Substitutions in a minibinder for a Mesorhizobium PilZ domain

A lone tryptophan, set among arginines and lysines, marked the binding site on the target, a PilZ domain-containing protein from an unclassified Mesorhizobium. All structures here were modeled, and every effect on binding is a prediction drawn from them.

The target sequence was MPEGAETRRDHRQRVLKRATIIISITSSEISCTMRNQHAGGAELKLPAETRIPTEFLLYVPVDGVAYRSVVRWRKNEKVGIQFTGVEPKPRLHYG

The starting 87-residue minibinder was HLRITDVEVNEEYNIFFADAVDENGREFEFTLDIDINKDGTYTPDFVSVDANDMSDEEALGFDVDNFAGSKQELAEYIAALVEARLA

Folding the sequences together gives this model.
Amino acid sequence: MPEGAETRRDHRQRVLKRATIIISITSSEISCTMRNQHAGGAELKLPAETRIPTEFLLYVPVDGVAYRSVVRWRKNEKVGIQFTGVEPKPRLHYG
Amino acid sequence: HLRITDVEVNEEYNIFFADAVDENGREFEFTLDIDINKDGTYTPDFVSVDANDMSDEEALGFDVDNFAGSKQELAEYIAALVEARLA
Repeated sequence: MPEGAETRRDHRQRVLKRATIIISITSSEISCTMRNQHAGGAELKLPAETRIPTEFLLYVPVDGVAYRSVVRWRKNEKVGIQFTGVEPKPRLHYG
Repeated sequence: HLRITDVEVNEEYNIFFADAVDENGREFEFTLDIDINKDGTYTPDFVSVDANDMSDEEALGFDVDNFAGSKQELAEYIAALVEARLA
């Protein structure tokens, strides 16, 4: 996280961005939609039956970064995540 | 009119879920960021609204503030706000 960030929620903005969940252990990629974003997190939408880990990297091409993400809640096709960090292109792709 | 059919609170992550249905059988899901006040009431911060026939572009997301109430009071308050926005 950038310096000075707090854990409290900022107001969400309604956004609609393509995103890719990257699961580091398997290098698996899962497409989803990111919406209702704020500085510390976002809401993702993906099929209810799609399994995802509690922690993953979320690449958002329009933002040009990947967000280190932790799942806070899930209900059906909606997933609430918290950003724990921001990375440029993932280093795991270097090898 | 939206009728609340279920309410659930996840106090671990401060999230509030409510399900509703309109007179035509359209199903809605409300997902709210909340704070839990010391007196046990809930104060919403943000509302995400989906329905079974809404696309991502049609789904609503908006700020809610200056409210505190019980689980039931909050659900009914949100239903009224959503009705107004869908009109």

The binder laid its strands against the target's Trp73 and paired acidic side chains with the surrounding positive charges. Each variant was compared with its parent, the best design up to that point.

Asp19 to Gly, in the binder's second strand, was predicted to be of no consequence for binding. The aspartate had formed a salt bridge with target Lys75, whereas glycine made no steady contact. The bridge was apparently dispensable, perhaps because binder Glu8 reached the same lysine. The parent was kept.

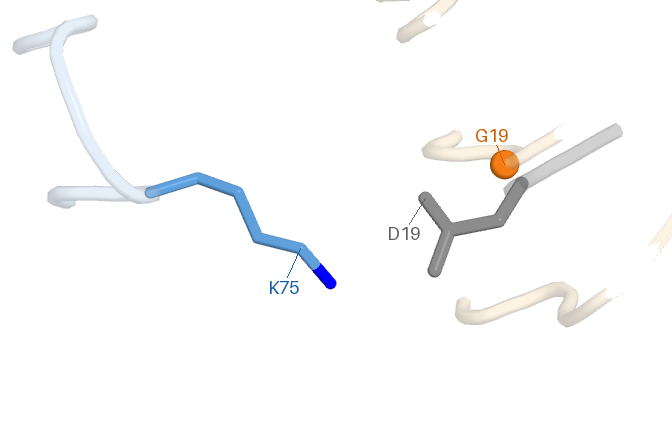
Asp19 to Gly near target Lys75, with the old side chain gray, the new one orange and target residues blue. Dashes in these pictures mark polar contacts in a single prediction; the description keeps to bonds found in a majority of the models.

The variant combining Ser48 to Lys with Glu57 to Asp was expected to bind far less tightly and was discarded. Ser48, in the fourth strand, had hydrogen-bonded to target Asn36 and Glu43, while Glu57, in a loop, only grazed target Leu16. No reliable complex emerged. A long, positive lysine may have been hard to accommodate in this basic site, but neither substitution was tested alone.

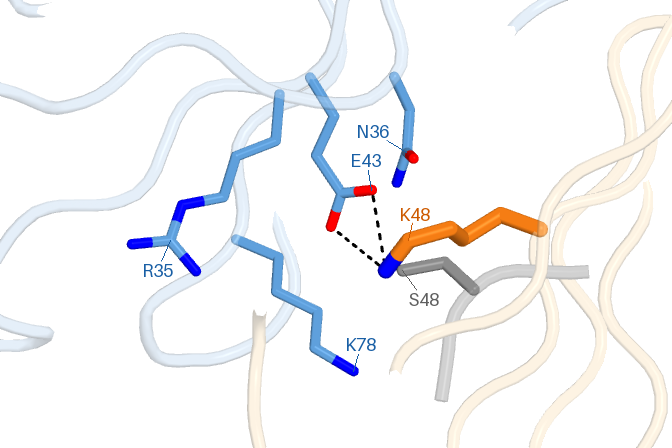
Ser48 to Lys among target Arg35, Asn36, Glu43 and Lys78.

When Phe17 to Trp and Asp63 to Arg were made together, predicted binding stayed level. The larger ring in the second strand rested on target Trp73 and Lys75 just as phenylalanine had. Position 63, in the fifth strand, only brushed target His11 and Arg12 with either charge. Neither substitution was retained.

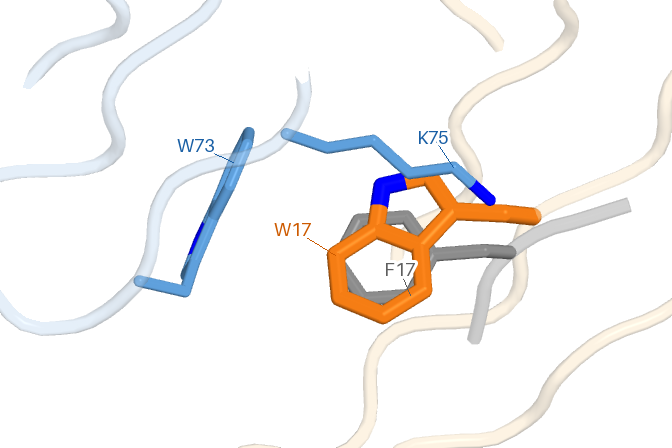
Phe17 to Trp beside target Trp73 and Lys75.

Glu58 to Ser likely made the binder neither tighter nor looser. This loop glutamate had no steady partner on the target, and serine only skimmed target Arg14, so little was gained or given up.

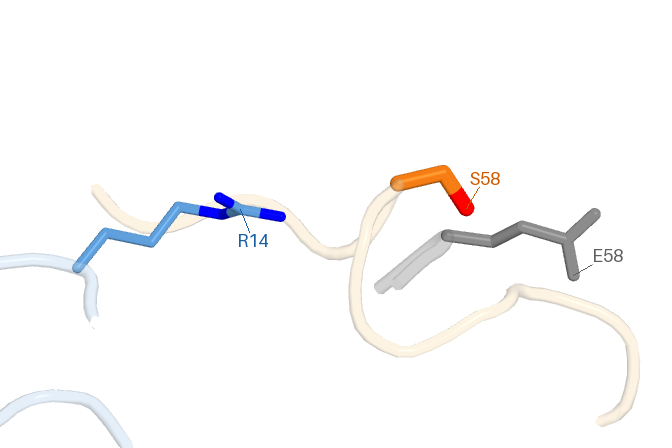
Glu58 to Ser near target Arg14.

Ile34 to Val, in the third strand, was likewise neutral in the prediction. Isoleucine had made no lasting target contact. Valine formed a hydrogen bond to target Arg9, but through its backbone, and this brought no evident benefit.

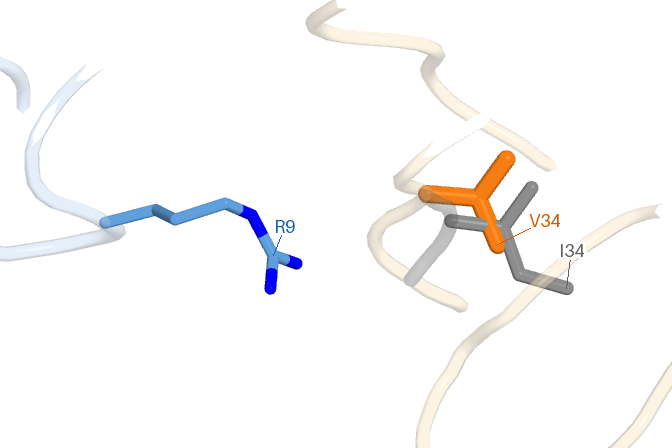
Ile34 to Val near target Arg9.

The Glu57 to Gln variant was expected to bind about as well as the parent. Removing the charge left the loop residue at the fringe of the interface, in glancing contact with target Leu16 and now Arg14.

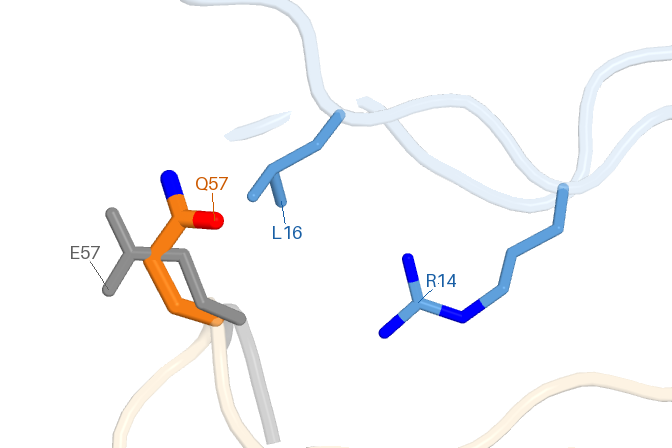
Glu57 to Gln near target Arg14 and Leu16.

With Glu57 to Lys, computed binding again held steady. Lysine grazed target Leu16 as glutamate had. Since negative, neutral and positive side chains fared alike, charge seemed to matter little here.

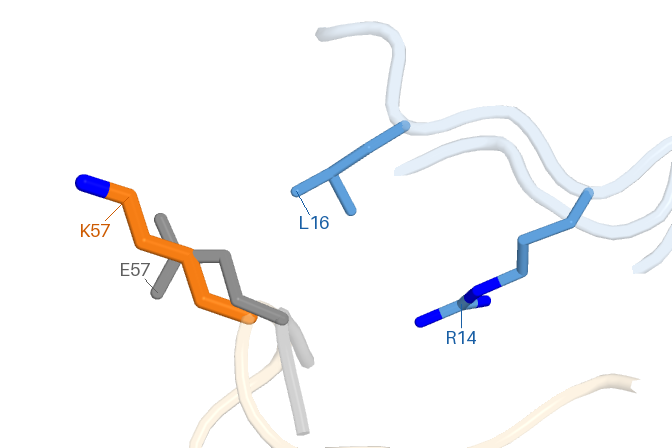
Glu57 to Lys near target Arg14 and Leu16.

Glu58 to Gln probably left affinity where it was, according to the model. Neither side chain engaged the target steadily, and binder Asp50 stopped packing against target Lys78 at no apparent cost.

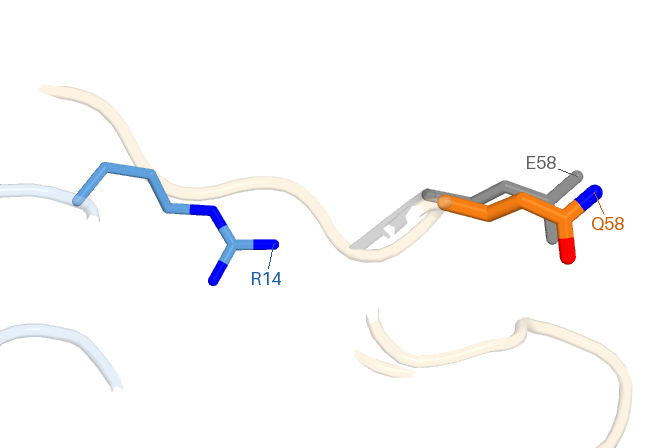
Glu58 to Gln near target Arg14.

Ile34 to Arg amounted to no real change in predicted binding, although the binder shifted on the target. The new residue's backbone hydrogen-bonded to target Arg72, and binder Asp33 gained a salt bridge to Arg72 and a hydrogen bond to target Trp73. Binder Glu29 traded its salt bridge with target Lys78 for a backbone hydrogen bond. A different set of contacts was thus no better, and the starting design remained the parent.

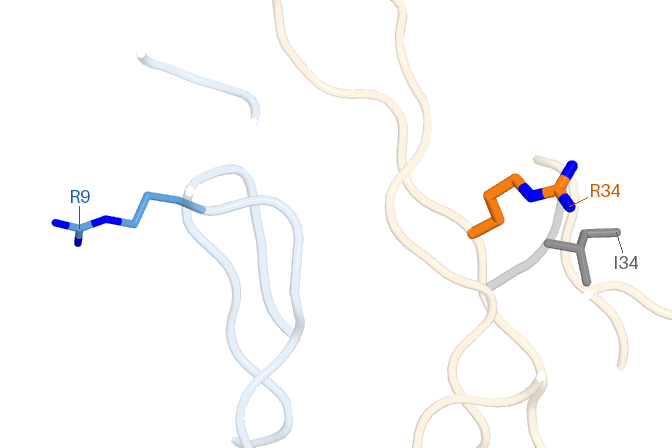
Ile34 to Arg with target Arg9.

The Gly61 to Gln variant was predicted to bind far more tightly. Glycine, in the fifth strand, had scarcely reached target Arg14 and Asn36. Glutamine packed against both and hydrogen-bonded to Asn36 and to the backbone of target Arg35. It seemed to fill a vacant space with an amide able both to donate and to accept hydrogen bonds.

Elsewhere, binder Ser48 lost its bond to target Asn36 and gained a backbone hydrogen bond to target Lys78, while binder Glu29 lost its salt bridge to that lysine. This variant became the parent.

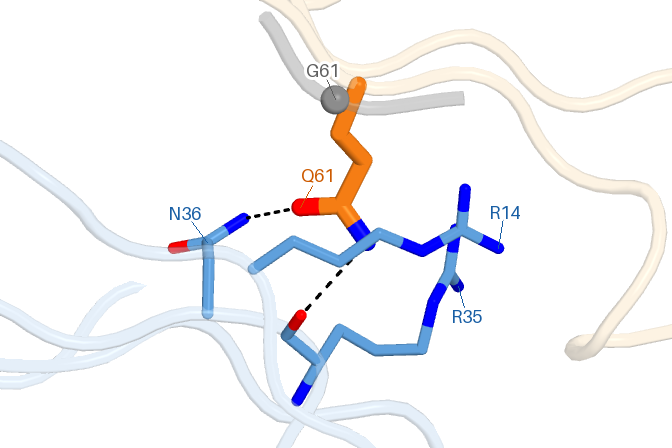
Gly61 to Gln among target Arg14, Arg35 and Asn36.

When Glu29 to Tyr was made in the new parent, predicted binding fell steeply. The glutamate, in the third strand, had hydrogen-bonded to target Asn76, and with tyrosine the binder could not be placed with confidence. A bulky, uncharged ring may have been a poor substitute for a flexible carboxylate beside the target's lysines. Glutamate was kept.

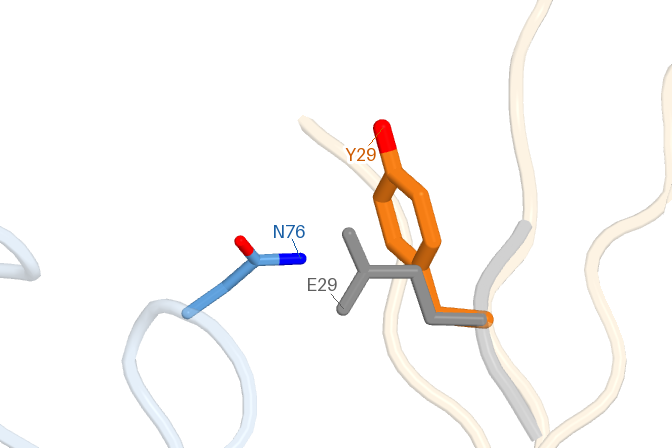
Glu29 to Tyr near target Asn76, with the variant laid onto the parent's pose.

Asp56 to Glu likely made a looser binder and was set aside. Both acids at this loop position formed salt bridges with target Arg35 and Lys45, packed on target Leu16 and made a backbone hydrogen bond to target Arg14. Glutamate, however, no longer packed on Arg35, and neighboring Glu57 lost its own backbone bond to Arg14. The extra methylene may have disturbed the seating of the loop even though the charge was conserved.

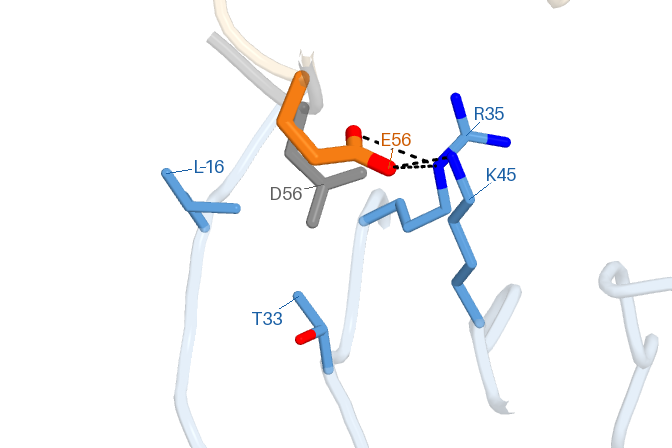
Asp56 to Glu among target Leu16, Thr33, Arg35 and Lys45.

Glu29 to Pro with Phe46 to Leu was a heavy loss for predicted binding, and gave no dependable model of the complex. Proline could not reproduce the glutamate's hydrogen bond to target Asn76, and it generally suits strands poorly. Leucine removed the fourth-strand ring that had lain against target Arg12 and Asn36. Either could have been responsible, and neither was kept.

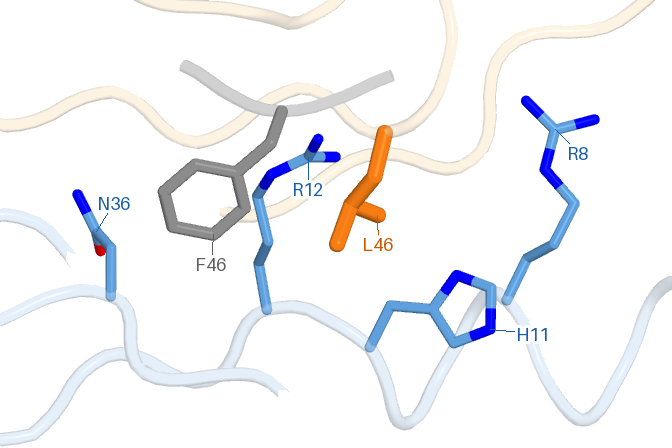
Phe46 to Leu among target Arg8, His11, Arg12 and Asn36.

The variant carrying Thr31 to Tyr and Gln61 to Glu was expected to bind far more weakly than the parent. Threonine, in the third strand, had packed on target Trp73 and hydrogen-bonded to target Lys78. Tyrosine lay across Trp73, Lys75 and Lys78 without that bond, and binder Ser48 lost its bonds to target Glu43 and Lys78.

Glu61 gained salt bridges with target Arg14 and Arg35 and still bonded to target Asn36, but lost the hydrogen bond to the Arg35 backbone. A carboxylate cannot donate as an amide does, which may have contributed. The new charge pairs did not rescue the combination, and it was dropped.

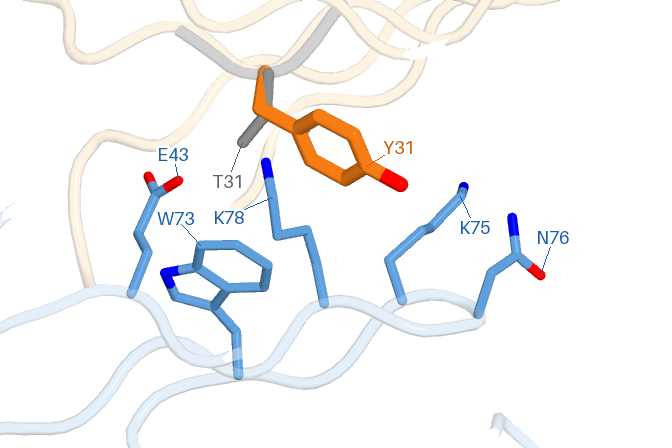
Thr31 to Tyr among target Glu43, Trp73, Lys75, Asn76 and Lys78.

With Asp33 to Glu and Ala59 to Asp, modeled binding went down. Glu33, in the third strand, preserved the packing and salt bridge with target Arg12. In the loop, Asp59 packed on target Arg35 and formed salt bridges with it and Arg14, but lacked alanine's backbone hydrogen bond to Arg14. Binder Asp56 lost its bridge to Arg35, suggesting that the acids competed, and binder Asp63 lost a hydrogen bond to target His11. The effects could not be separated, and the parent stood.

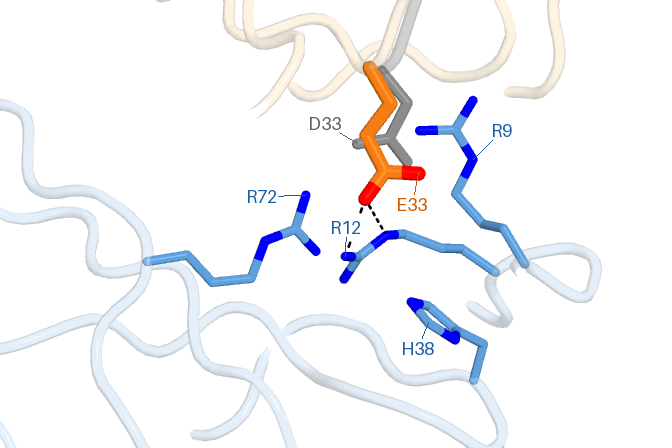
Asp33 to Glu among target Arg9, Arg12, His38 and Arg72.

Thr31 to Tyr paired with Asp33 to Leu likely made a much looser binder, for which no trustworthy pose was found. The pair removed the threonine that hydrogen-bonded to target Lys78 and the carboxylate that bridged to target Arg12. Both variants containing Tyr31 had now fared very poorly, hinting at crowding beside target Trp73, although it was never tested alone. Neither substitution was kept.

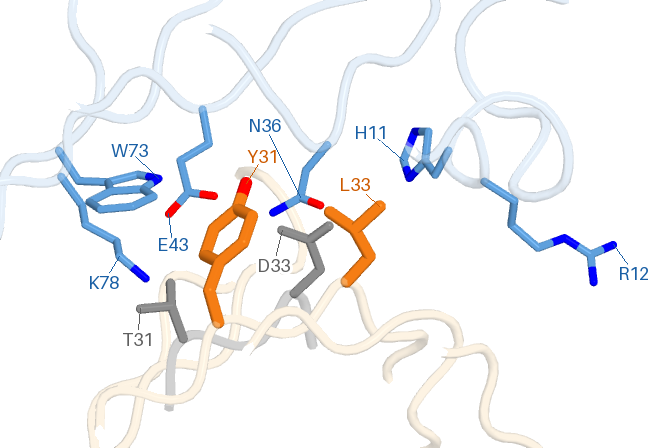
Thr31 to Tyr and Asp33 to Leu among target His11, Arg12, Asn36, Glu43, Trp73 and Lys78.

Tyr13 to Met, in a binder loop, was a predicted loss for binding. Both residues packed on target Arg72, so the contacts alone did not explain the difference. A flat aromatic ring may simply have suited the arginine's guanidinium group better than a flexible chain did. Tyrosine was retained.

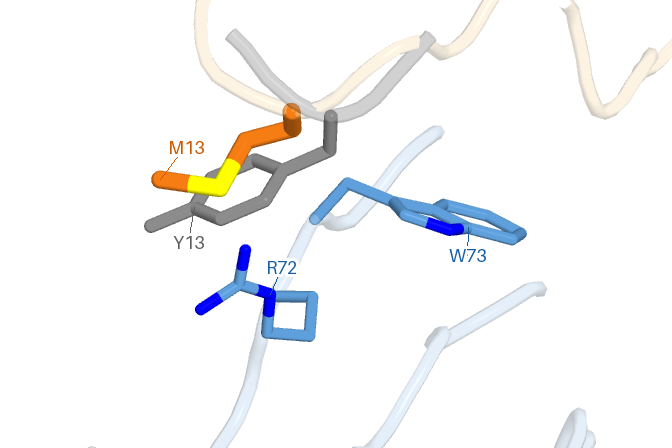
Tyr13 to Met beside target Arg72 and Trp73.

The variant with Asp33 to Tyr and Val47 to Ala was expected to bind more tightly. Tyr33 gave up the salt bridge with target Arg12 but still packed against it, reached target Trp73 and hydrogen-bonded to target Glu43. A ring tipped with a hydroxyl seemed well matched to this mixture of flat and polar groups.

Binder Glu29 regained its salt bridge with target Lys78, while binder Thr31, Ser48 and Asp50 gave up hydrogen bonds or packing there. Position 47, in the fourth strand, had no steady target contact in either form, but an indirect contribution could not be excluded. Both substitutions passed into the new parent.

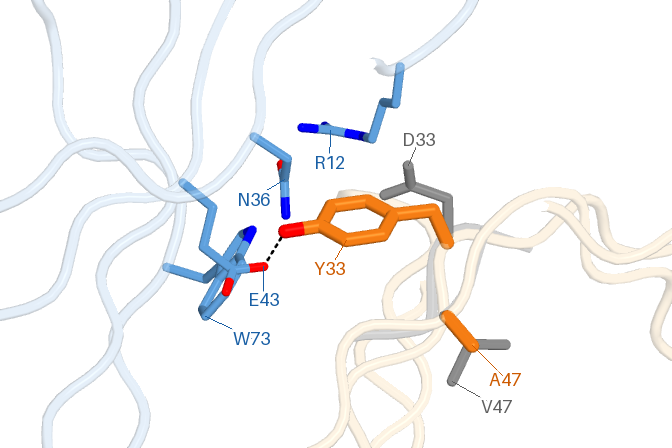
Asp33 to Tyr and Val47 to Ala with target Arg12, Asn36, Glu43 and Trp73.

When Glu29 to Leu and Gln61 to Asn were introduced, predicted binding dropped sharply. Leucine packed on target Lys75 and Lys78 but forfeited the hydrogen bond to target Asn76 and the salt bridge with Lys78. Asparagine still contacted target Arg14 and Asn36 but no longer engaged Arg35, perhaps being too short. Binder Glu57 and Ala59 also lost their backbone bonds to Arg14. New hydrogen bonds from binder Thr31 and Ser48 evidently did not compensate, and the pair was rejected without either being isolated.

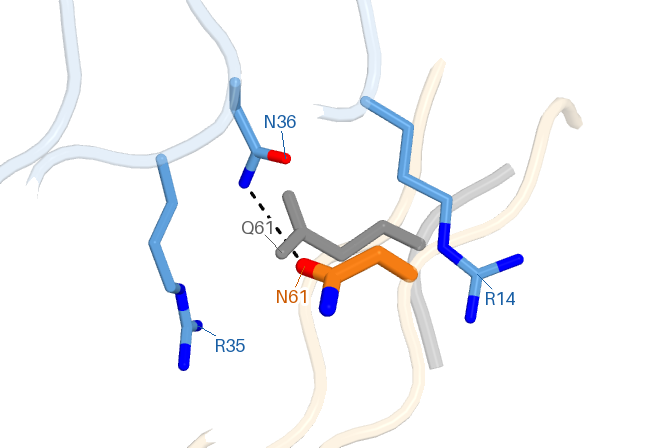
Gln61 to Asn among target Arg14, Arg35 and Asn36.

The best design overall therefore carried Gly61 to Gln, Asp33 to Tyr and Val47 to Ala. Its interface was modeled with confidence, and it was predicted to bind far better than the starting design.

Its sequence was HLRITDVEVNEEYNIFFADAVDENGREFEFTLYIDINKDGTYTPDFASVDANDMSDEEALQFDVDNFAGSKQELAEYIAALVEARLA

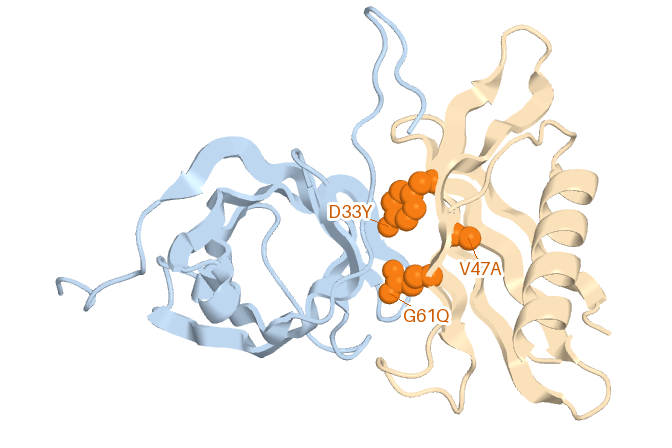
The final complex, with the target pale blue, the binder pale orange and side chains that differ from the start as orange spheres.

For this target, the predictions favored covering Trp73 with binder Ile15, Phe17, Thr31 and Tyr33, and laying rings against the arginines: Tyr13 on target Arg72, and Tyr33 and Phe46 on target Arg12. The clearest single gain came from glutamine at binder position 61, whose neutral amide reached target Asn36 and the Arg35 backbone.

They also favored acids of particular length and placement: binder Glu29 toward target Asn76 and Lys78, and the short Asp56 toward target Lys45, in a loop whose backbone held target Arg14. Binder Asp50 paired with target Arg35 and Lys78, and the small Ser48 bonded to target Glu43. Binder positions 19, 34 and 58 tolerated the changes tried, and position 57 tolerated either charge.

The predictions argued against tyrosine at binder position 29, methionine at 13 and glutamate at 56. Less certainly, because these were tested only in pairs, they disfavored bulk at 31, lysine at 48, and a charged or shortened side chain at 61. Basic as the site was, variants that added acids to it brought no predicted gain, and the favored side chains were those whose shape and hydrogen bonding fitted their immediate neighbors.